# Side-chain swaps in a minibinder against a Reichenbachiella response regulator

Target sequence: MKYSCVCIDDDKMFNEILEQYIKRVDFLEFGGAFSNPIEGVMAIDKLKPDILFLDVDMPEISGFTTIDALEHRPIIIMVSSHYEHERELIKAGAAKFVMKPIASPDHLSQIVKEVLAEQEV

Starting 64-residue minibinder: SYASMSPKKQEHLDNYLIAMGAYNRVLKLYLANPGSETEKLYEIALATLKKAMEEYMEQFKKEP

This is the structural model for those sequences.
């Protein structure tokens, strides 16, 4: 069984890299990447993915505001180029916070395994 | 009826309905929490809904 993933990030290069990494991790499946948060929300409504990688600091519309627009709620992994306090992100509905870059498919695999282990408890 | 539509018409209708749902949620968010971020999200949701509606309506113009 594979966990389906969607990415919402205004950085198209990050989206492309993350897609390539997801495709190289055997228990993950790429569901799509979106630079427009509404198109991302629509894709989540349609696909009901297991995992969302969500950029914290998109121009004009934060990842936090994007979470508030979701009806279906995947496991949310927030990503950012800036340091954030994990407790505040969890209160907003994120399962985990990760600093960019995600360095490799193995690094991505480790992030997701840690998140999935935390969900079991 | 939905079942009598071509698969392409069904796909565009489904996309339009999903865009309407997202728009409605974002409108509620904006009205409850007015601000620059929610206003911008509302603007994007409205533009996306208009585009989805136009694409759906184009399916009828292309059929005899």

The target was a response regulator receiver domain-containing protein from Reichenbachiella, and the sequence may cover just one domain. All structures and binding changes here were computed from predicted interfaces, and none was measured.

The target's site had a hydrophobic centre (P37, I38, M42 and I61) and a largely polar rim. On binder helix 1, I18 and A19 lay against target M42, and L29 against target D68. Binder R25 formed salt bridges with target D45 and E71 and hydrogen-bonded to the backbone of target A69. On binder helix 2, L41, I44, A45 and T48 gathered around target I38, while E37 hydrogen-bonded to target S62 and T65, and K40 paired with target E60.

## A19->F + E37->W + T48->V

The predicted effect of A19->F + E37->W + T48->V on affinity was strongly detrimental. The variant could not be placed reliably on the target, so its contacts were unknown. Tryptophan cannot accept hydrogen bonds from target S62 and T65 as glutamate did, and phenylalanine may have crowded target M42, but no swap could be singled out. The starting design stayed.

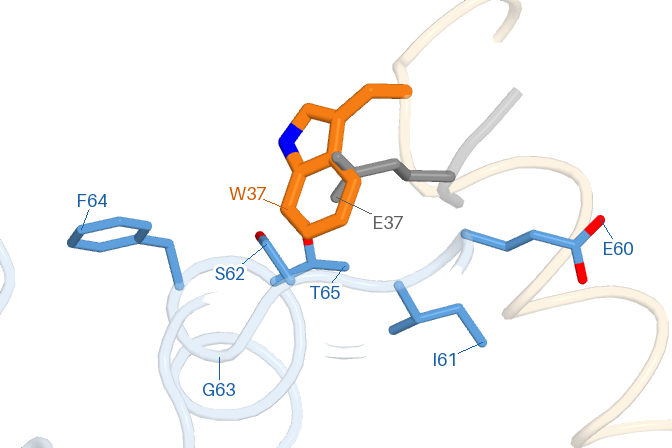
E37->W laid onto the earlier pose, with the old side chain gray, the new one orange, and target residues including S62 and T65 blue. Here and below, any dashes link polar atoms that lie close in one sampled model; some don't hold up in repeat predictions, and the text doesn't count them.

## T38->E

Modelled in complex with the target, the T38->E variant was seemingly a stronger binder. The threonine had only grazed target T65, and the glutamate made no lasting contact. Elsewhere, binder L29 gained packing against target A69, so the benefit may have come indirectly, from how the helices sat on the site. This became the best design so far.

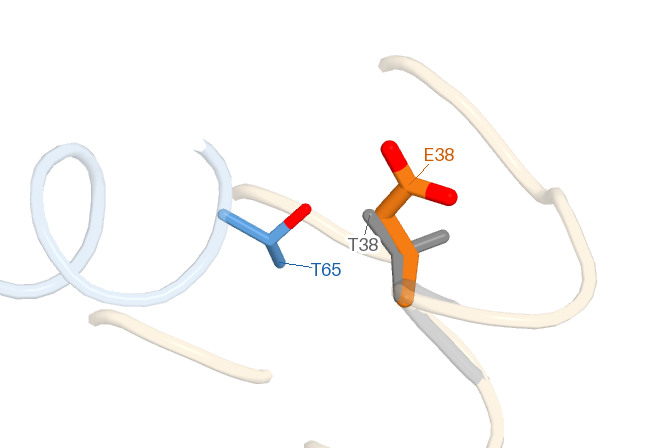
T38->E, shown with target T65.

## H12->K

What H12->K did to predicted binding, relative to the best design so far, was reduce it sharply. Binder H12, in helix 1, had no persistent target contact, and the lysine variant had no dependable pose. The contacts did not explain this result, and histidine was kept.

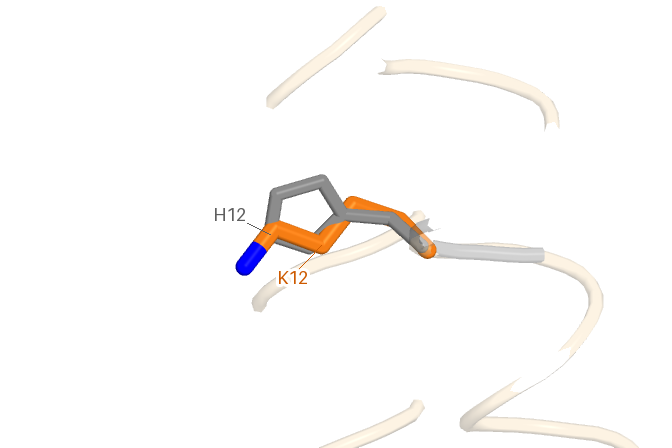
H12->K, with no target residue near enough to draw.

## I44->L + T48->A + E54->K + E63->D

With I44->L + T48->A + E54->K + E63->D, computed binding went up. In binder helix 2, I44 had touched target I38 and I61, whereas leucine touched only I38. Alanine at binder position 48 met target M42, where threonine had met target I38. Binder positions 54 (helix 2) and 63 (a loop) made no steady target contact before or after.

Binder N15 also gained a hydrogen bond to target K46, while binder L41 lost target P37. Leucine and alanine favor helices more than the beta-branched residues they replaced, which may have helped helix 2 settle on the hydrophobic centre. No swap was tested alone, and all four were carried forward.

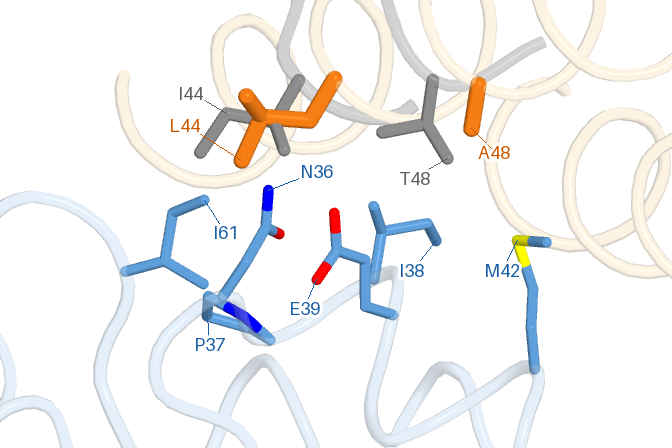
I44->L + T48->A, with target residues including I38, M42 and I61.

## A19->V + L29->M + A45->F + A48->Y

In silico, the affinity of A19->V + L29->M + A45->F + A48->Y declined steeply. Binder V19 still met target M42, and binder M29 kept target D68 but lost A69. Where binder A45 had touched only target I38, phenylalanine also reached target I61, T65, T66 and A69. Binder position 48 left target M42, its tyrosine lying against target E60 and I61 and hydrogen-bonding to E60.

The pose shifted, and although helix 1 picked up new packing, binder R25 lost its salt bridge to target D45. Binder E37 lost its hold on target I61 and the S62 backbone. The aromatic rings plausibly pushed the binder out of register, with extra packing a poor trade for those polar contacts. The variant was dropped.

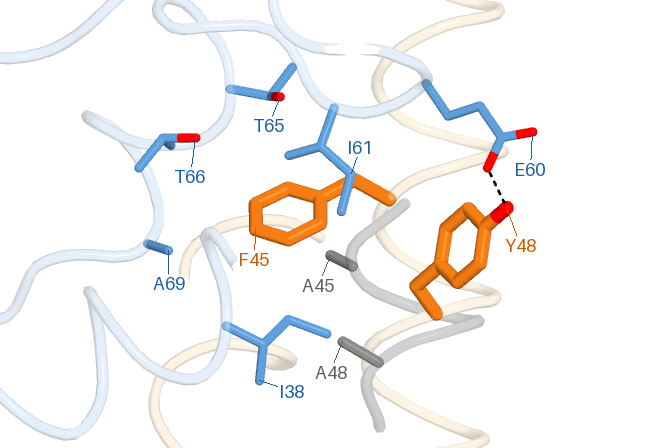
A45->F + A48->Y, with the old binder laid onto the new pose beside target I38, E60, I61 and T65.

## E11->V + A19->P + E37->G + A48->I

The expected effect of E11->V + A19->P + E37->G + A48->I on affinity was severely detrimental. No trustworthy pose emerged. Binder E11 had only brushed target K46, while binder A19 and A48 rested on target M42. Proline could have disrupted helix 1, and glycine removed the side chain that bonded to target S62 and T65. Either might have sufficed, and none of the swaps was kept.

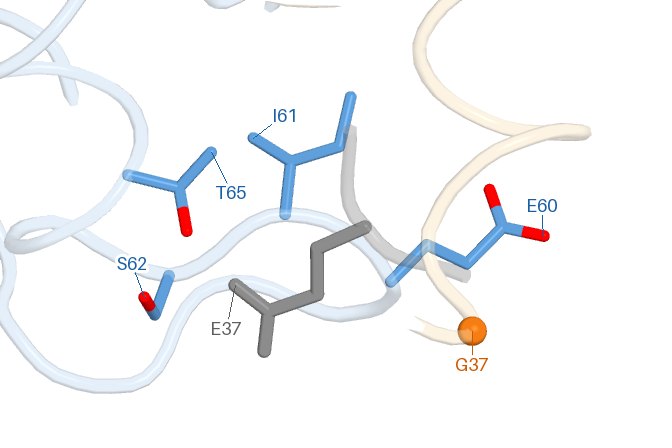
E37->G laid onto the earlier pose, with target E60, I61, S62 and T65.

## R25->A + E37->L + L41->K + A45->S

As modelled, R25->A + E37->L + L41->K + A45->S was seemingly a much weaker binder and was set aside. Its placement was uncertain, but the chemistry ran against the site. The swaps removed the binder charges facing target D45, E71, S62 and T65, and put lysine and serine where nonpolar side chains had covered target I38.

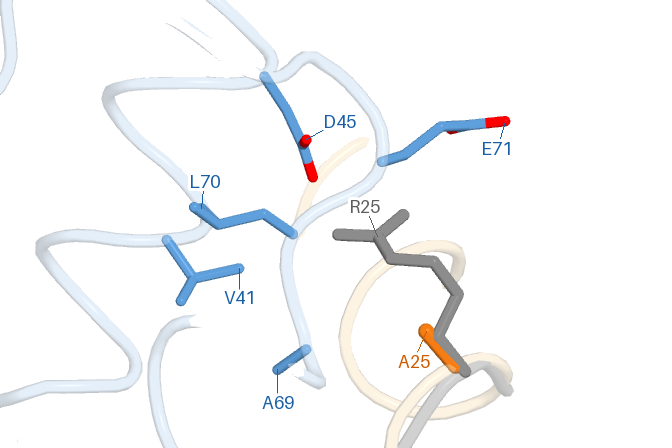
R25->A laid onto the earlier pose, with target residues including D45, A69 and E71.

## N15->Q + I18->M + L29->R + A45->F

What N15->Q + I18->M + L29->R + A45->F did to computed binding was cut it heavily. The complex was too uncertain to read contacts from. The helix 1 swaps lengthened side chains that had met target K46, M42, D68 and A69. Phenylalanine at binder position 45 again accompanied a large loss, suggesting little room beside target I38, though it was never tried alone. The best design so far stood.

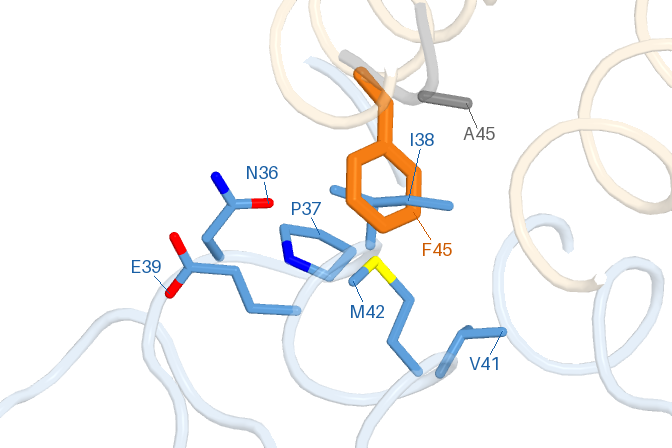
A45->F laid onto the earlier pose, with target residues including I38, V41 and M42.

## L29->F + K40->R + L41->K + L44->K

With L29->F + K40->R + L41->K + L44->K, predicted binding went far down. No clear binding mode was found. Binder L41 had covered target I38 and I61, and binder L44 had covered target I38, so lysines there would probably have buried charge against a greasy surface. The bulkier residues facing target D68 and E60 could also have contributed. These swaps were discarded.

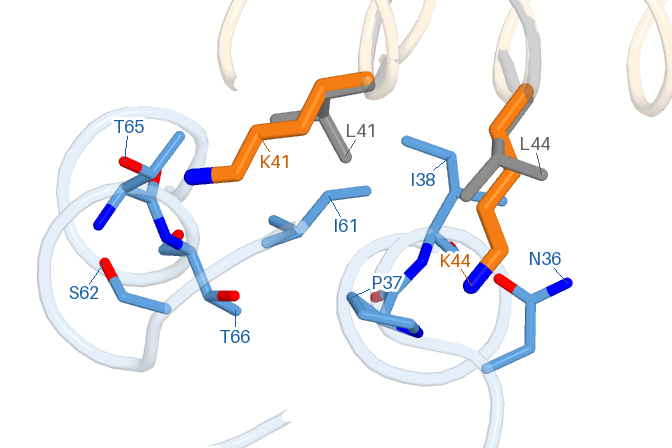
L41->K + L44->K laid onto the earlier pose, with target residues including P37, I38 and I61.

## I18->K + R25->F + L41->M

The in silico affinity of I18->K + R25->F + L41->M fell far below that of the best design so far, which was retained. The variant lacked a credible pose. Phenylalanine could not replace the salt bridges from binder R25 to target D45 and E71, and binder K18 may have been repelled by target K46. Methionine at binder position 41 stayed hydrophobic, and its share was unknown.

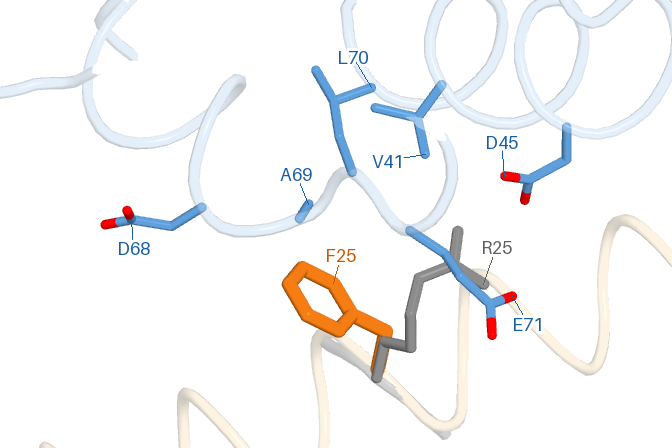
R25->F laid onto the earlier pose, with target residues including D45, A69 and E71.

## E38->T

The computed effect of E38->T on affinity was detrimental. Both side chains only skimmed target T65, but restoring threonine cost binder L29 its contact with target A69. This mirrored the earlier forward swap and supported an indirect role for binder position 38. Glutamate stayed in the best design so far.

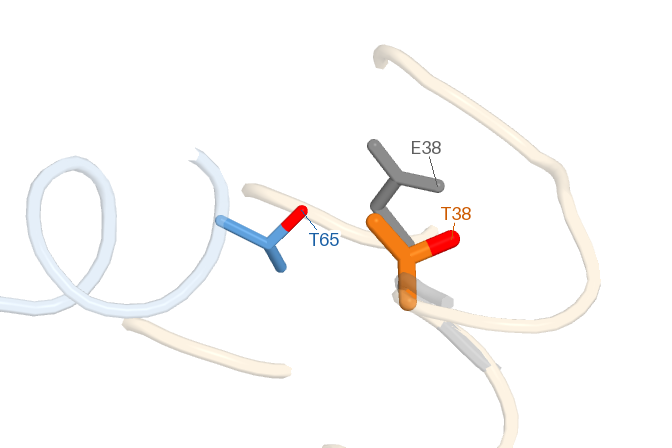
E38->T, shown with target T65.

## A19->R + R25->L + L41->F

Modelled with the target, A19->R + R25->L + L41->F looked like a far weaker binder and was not adopted. It could not be positioned with confidence. Leucine removed the charge facing target D45 and E71, and the new arginine, at a position facing target M42, was presumably ill placed to substitute. Phenylalanine may also have been too bulky against target I38 and I61.

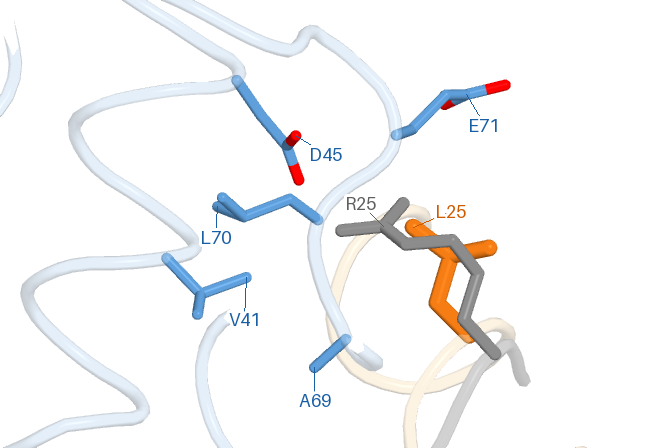
R25->L laid onto the earlier pose, with target residues including D45, A69 and E71.

## N15->D + A22->Y + E37->Y + A48->M

What N15->D + A22->Y + E37->Y + A48->M did to expected binding was lower it greatly. Its pose was unresolved. Binder A22, in helix 1, had lightly touched target I38, V41, M42 and D45, so tyrosine probably lacked room there. The other swaps altered the hydrogen-bonding partners of target K46, S62 and T65 and added bulk at target M42. None was carried forward.

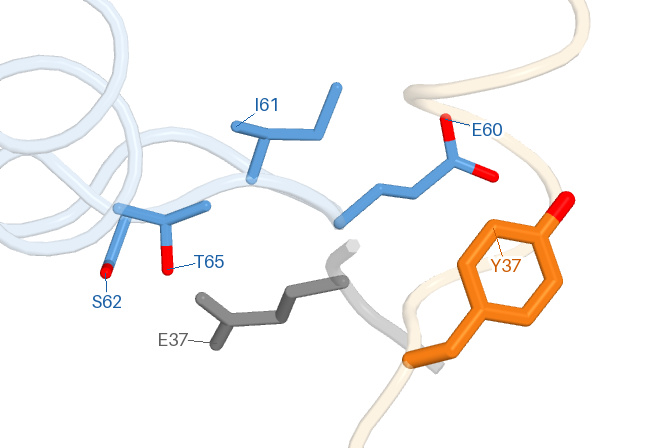
E37->Y laid onto the earlier pose, with target E60, I61, S62 and T65.

## L17->R

With L17->R, modelled binding dropped a long way. Binder L17, in helix 1, had no consistent target contact, and the variant gave no reliable complex, so the contacts offered no explanation. The leucine may have supported the binder's own fold, and it was retained.

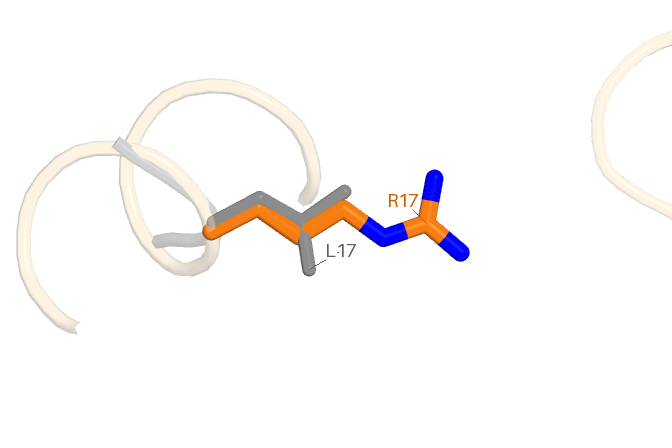
L17->R, with no target residue close enough to appear.

## I18->Q + E37->S + L44->K

In silico, affinity declined drastically with I18->Q + E37->S + L44->K. No convincing pose was obtained. Polar side chains replaced the hydrophobic cover on target M42 and I38, and serine was probably too short to reproduce glutamate's hydrogen bonds to target S62 and T65. The best design so far was unchanged.

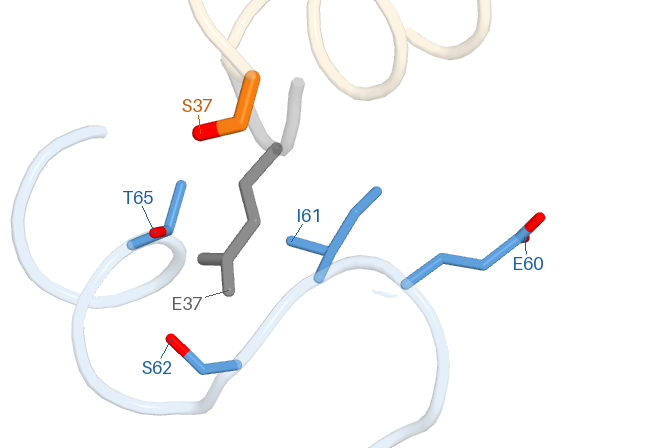
E37->S laid onto the earlier pose, with target E60, I61, S62 and T65.

## M5->Y + E38->T + M53->E

According to the prediction, M5->Y + E38->T + M53->E appeared to boost binding, and all three swaps were kept. Binder positions 5 (a loop) and 53 (helix 2) had no stable target contact before or after, and binder position 38 still only grazed target T65. The contacts did not account for the gain. Since E38->T alone had been unfavorable in this same background, one or both methionine swaps presumably outweighed or altered its effect.

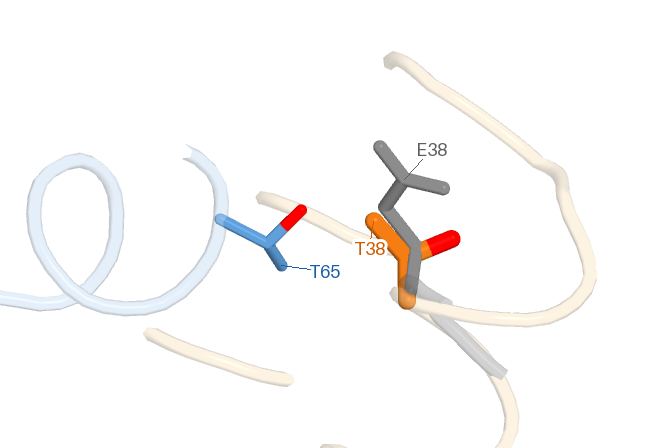
The E38->T swap in this variant, beside target T65.

## The overall best design

Final sequence: SYASYSPKKQEHLDNYLIAMGAYNRVLKLYLANPGSETEKLYELALAALKKAEKEYMEQFKKDP

This design carried M5->Y + I44->L + T48->A + M53->E + E54->K + E63->D and was predicted to bind far better than the start. In its confidently modelled interface, binder E11 formed a salt bridge with target K46, and binder L44 touched both target I38 and I61.

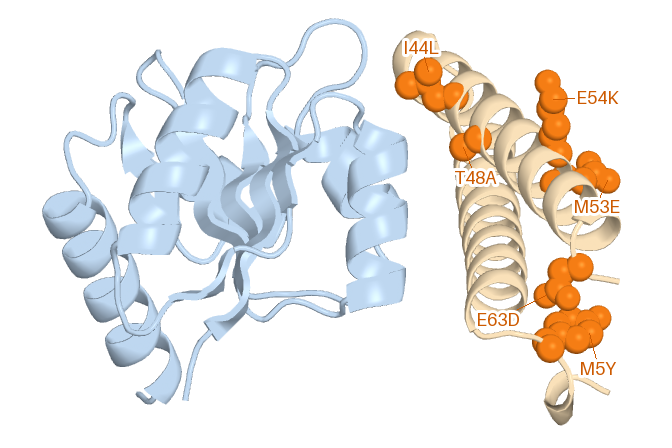
The final complex, with the target pale blue, the binder pale orange, and side chains changed from the start as orange spheres.

## What this target wants from a binder

The predictions favored aliphatic side chains over the hydrophobic centre: binder I18 on target M42, and binder L41 and L44 on target I38 and I61. Around them, they favored small residues, with alanine at binder positions 19, 22, 45 and 48.

At the rim, they favored binder R25 bridging target D45 and E71, and binder E37 hydrogen-bonding to target S62 and T65. Binder E11 and N15 supplied polar partners for target K46, while binder L29 lay against target D68 and binder K40 against target E60 and I61.

The changes to avoid, by these predictions, were replacing binder R25 or E37, putting charge on the hydrophobic centre, and enlarging those alanines. These lessons came from combined swaps, so they were less certain for any one position. Residues outside the interface mattered too: H12->K and L17->R each sharply reduced predicted binding on its own.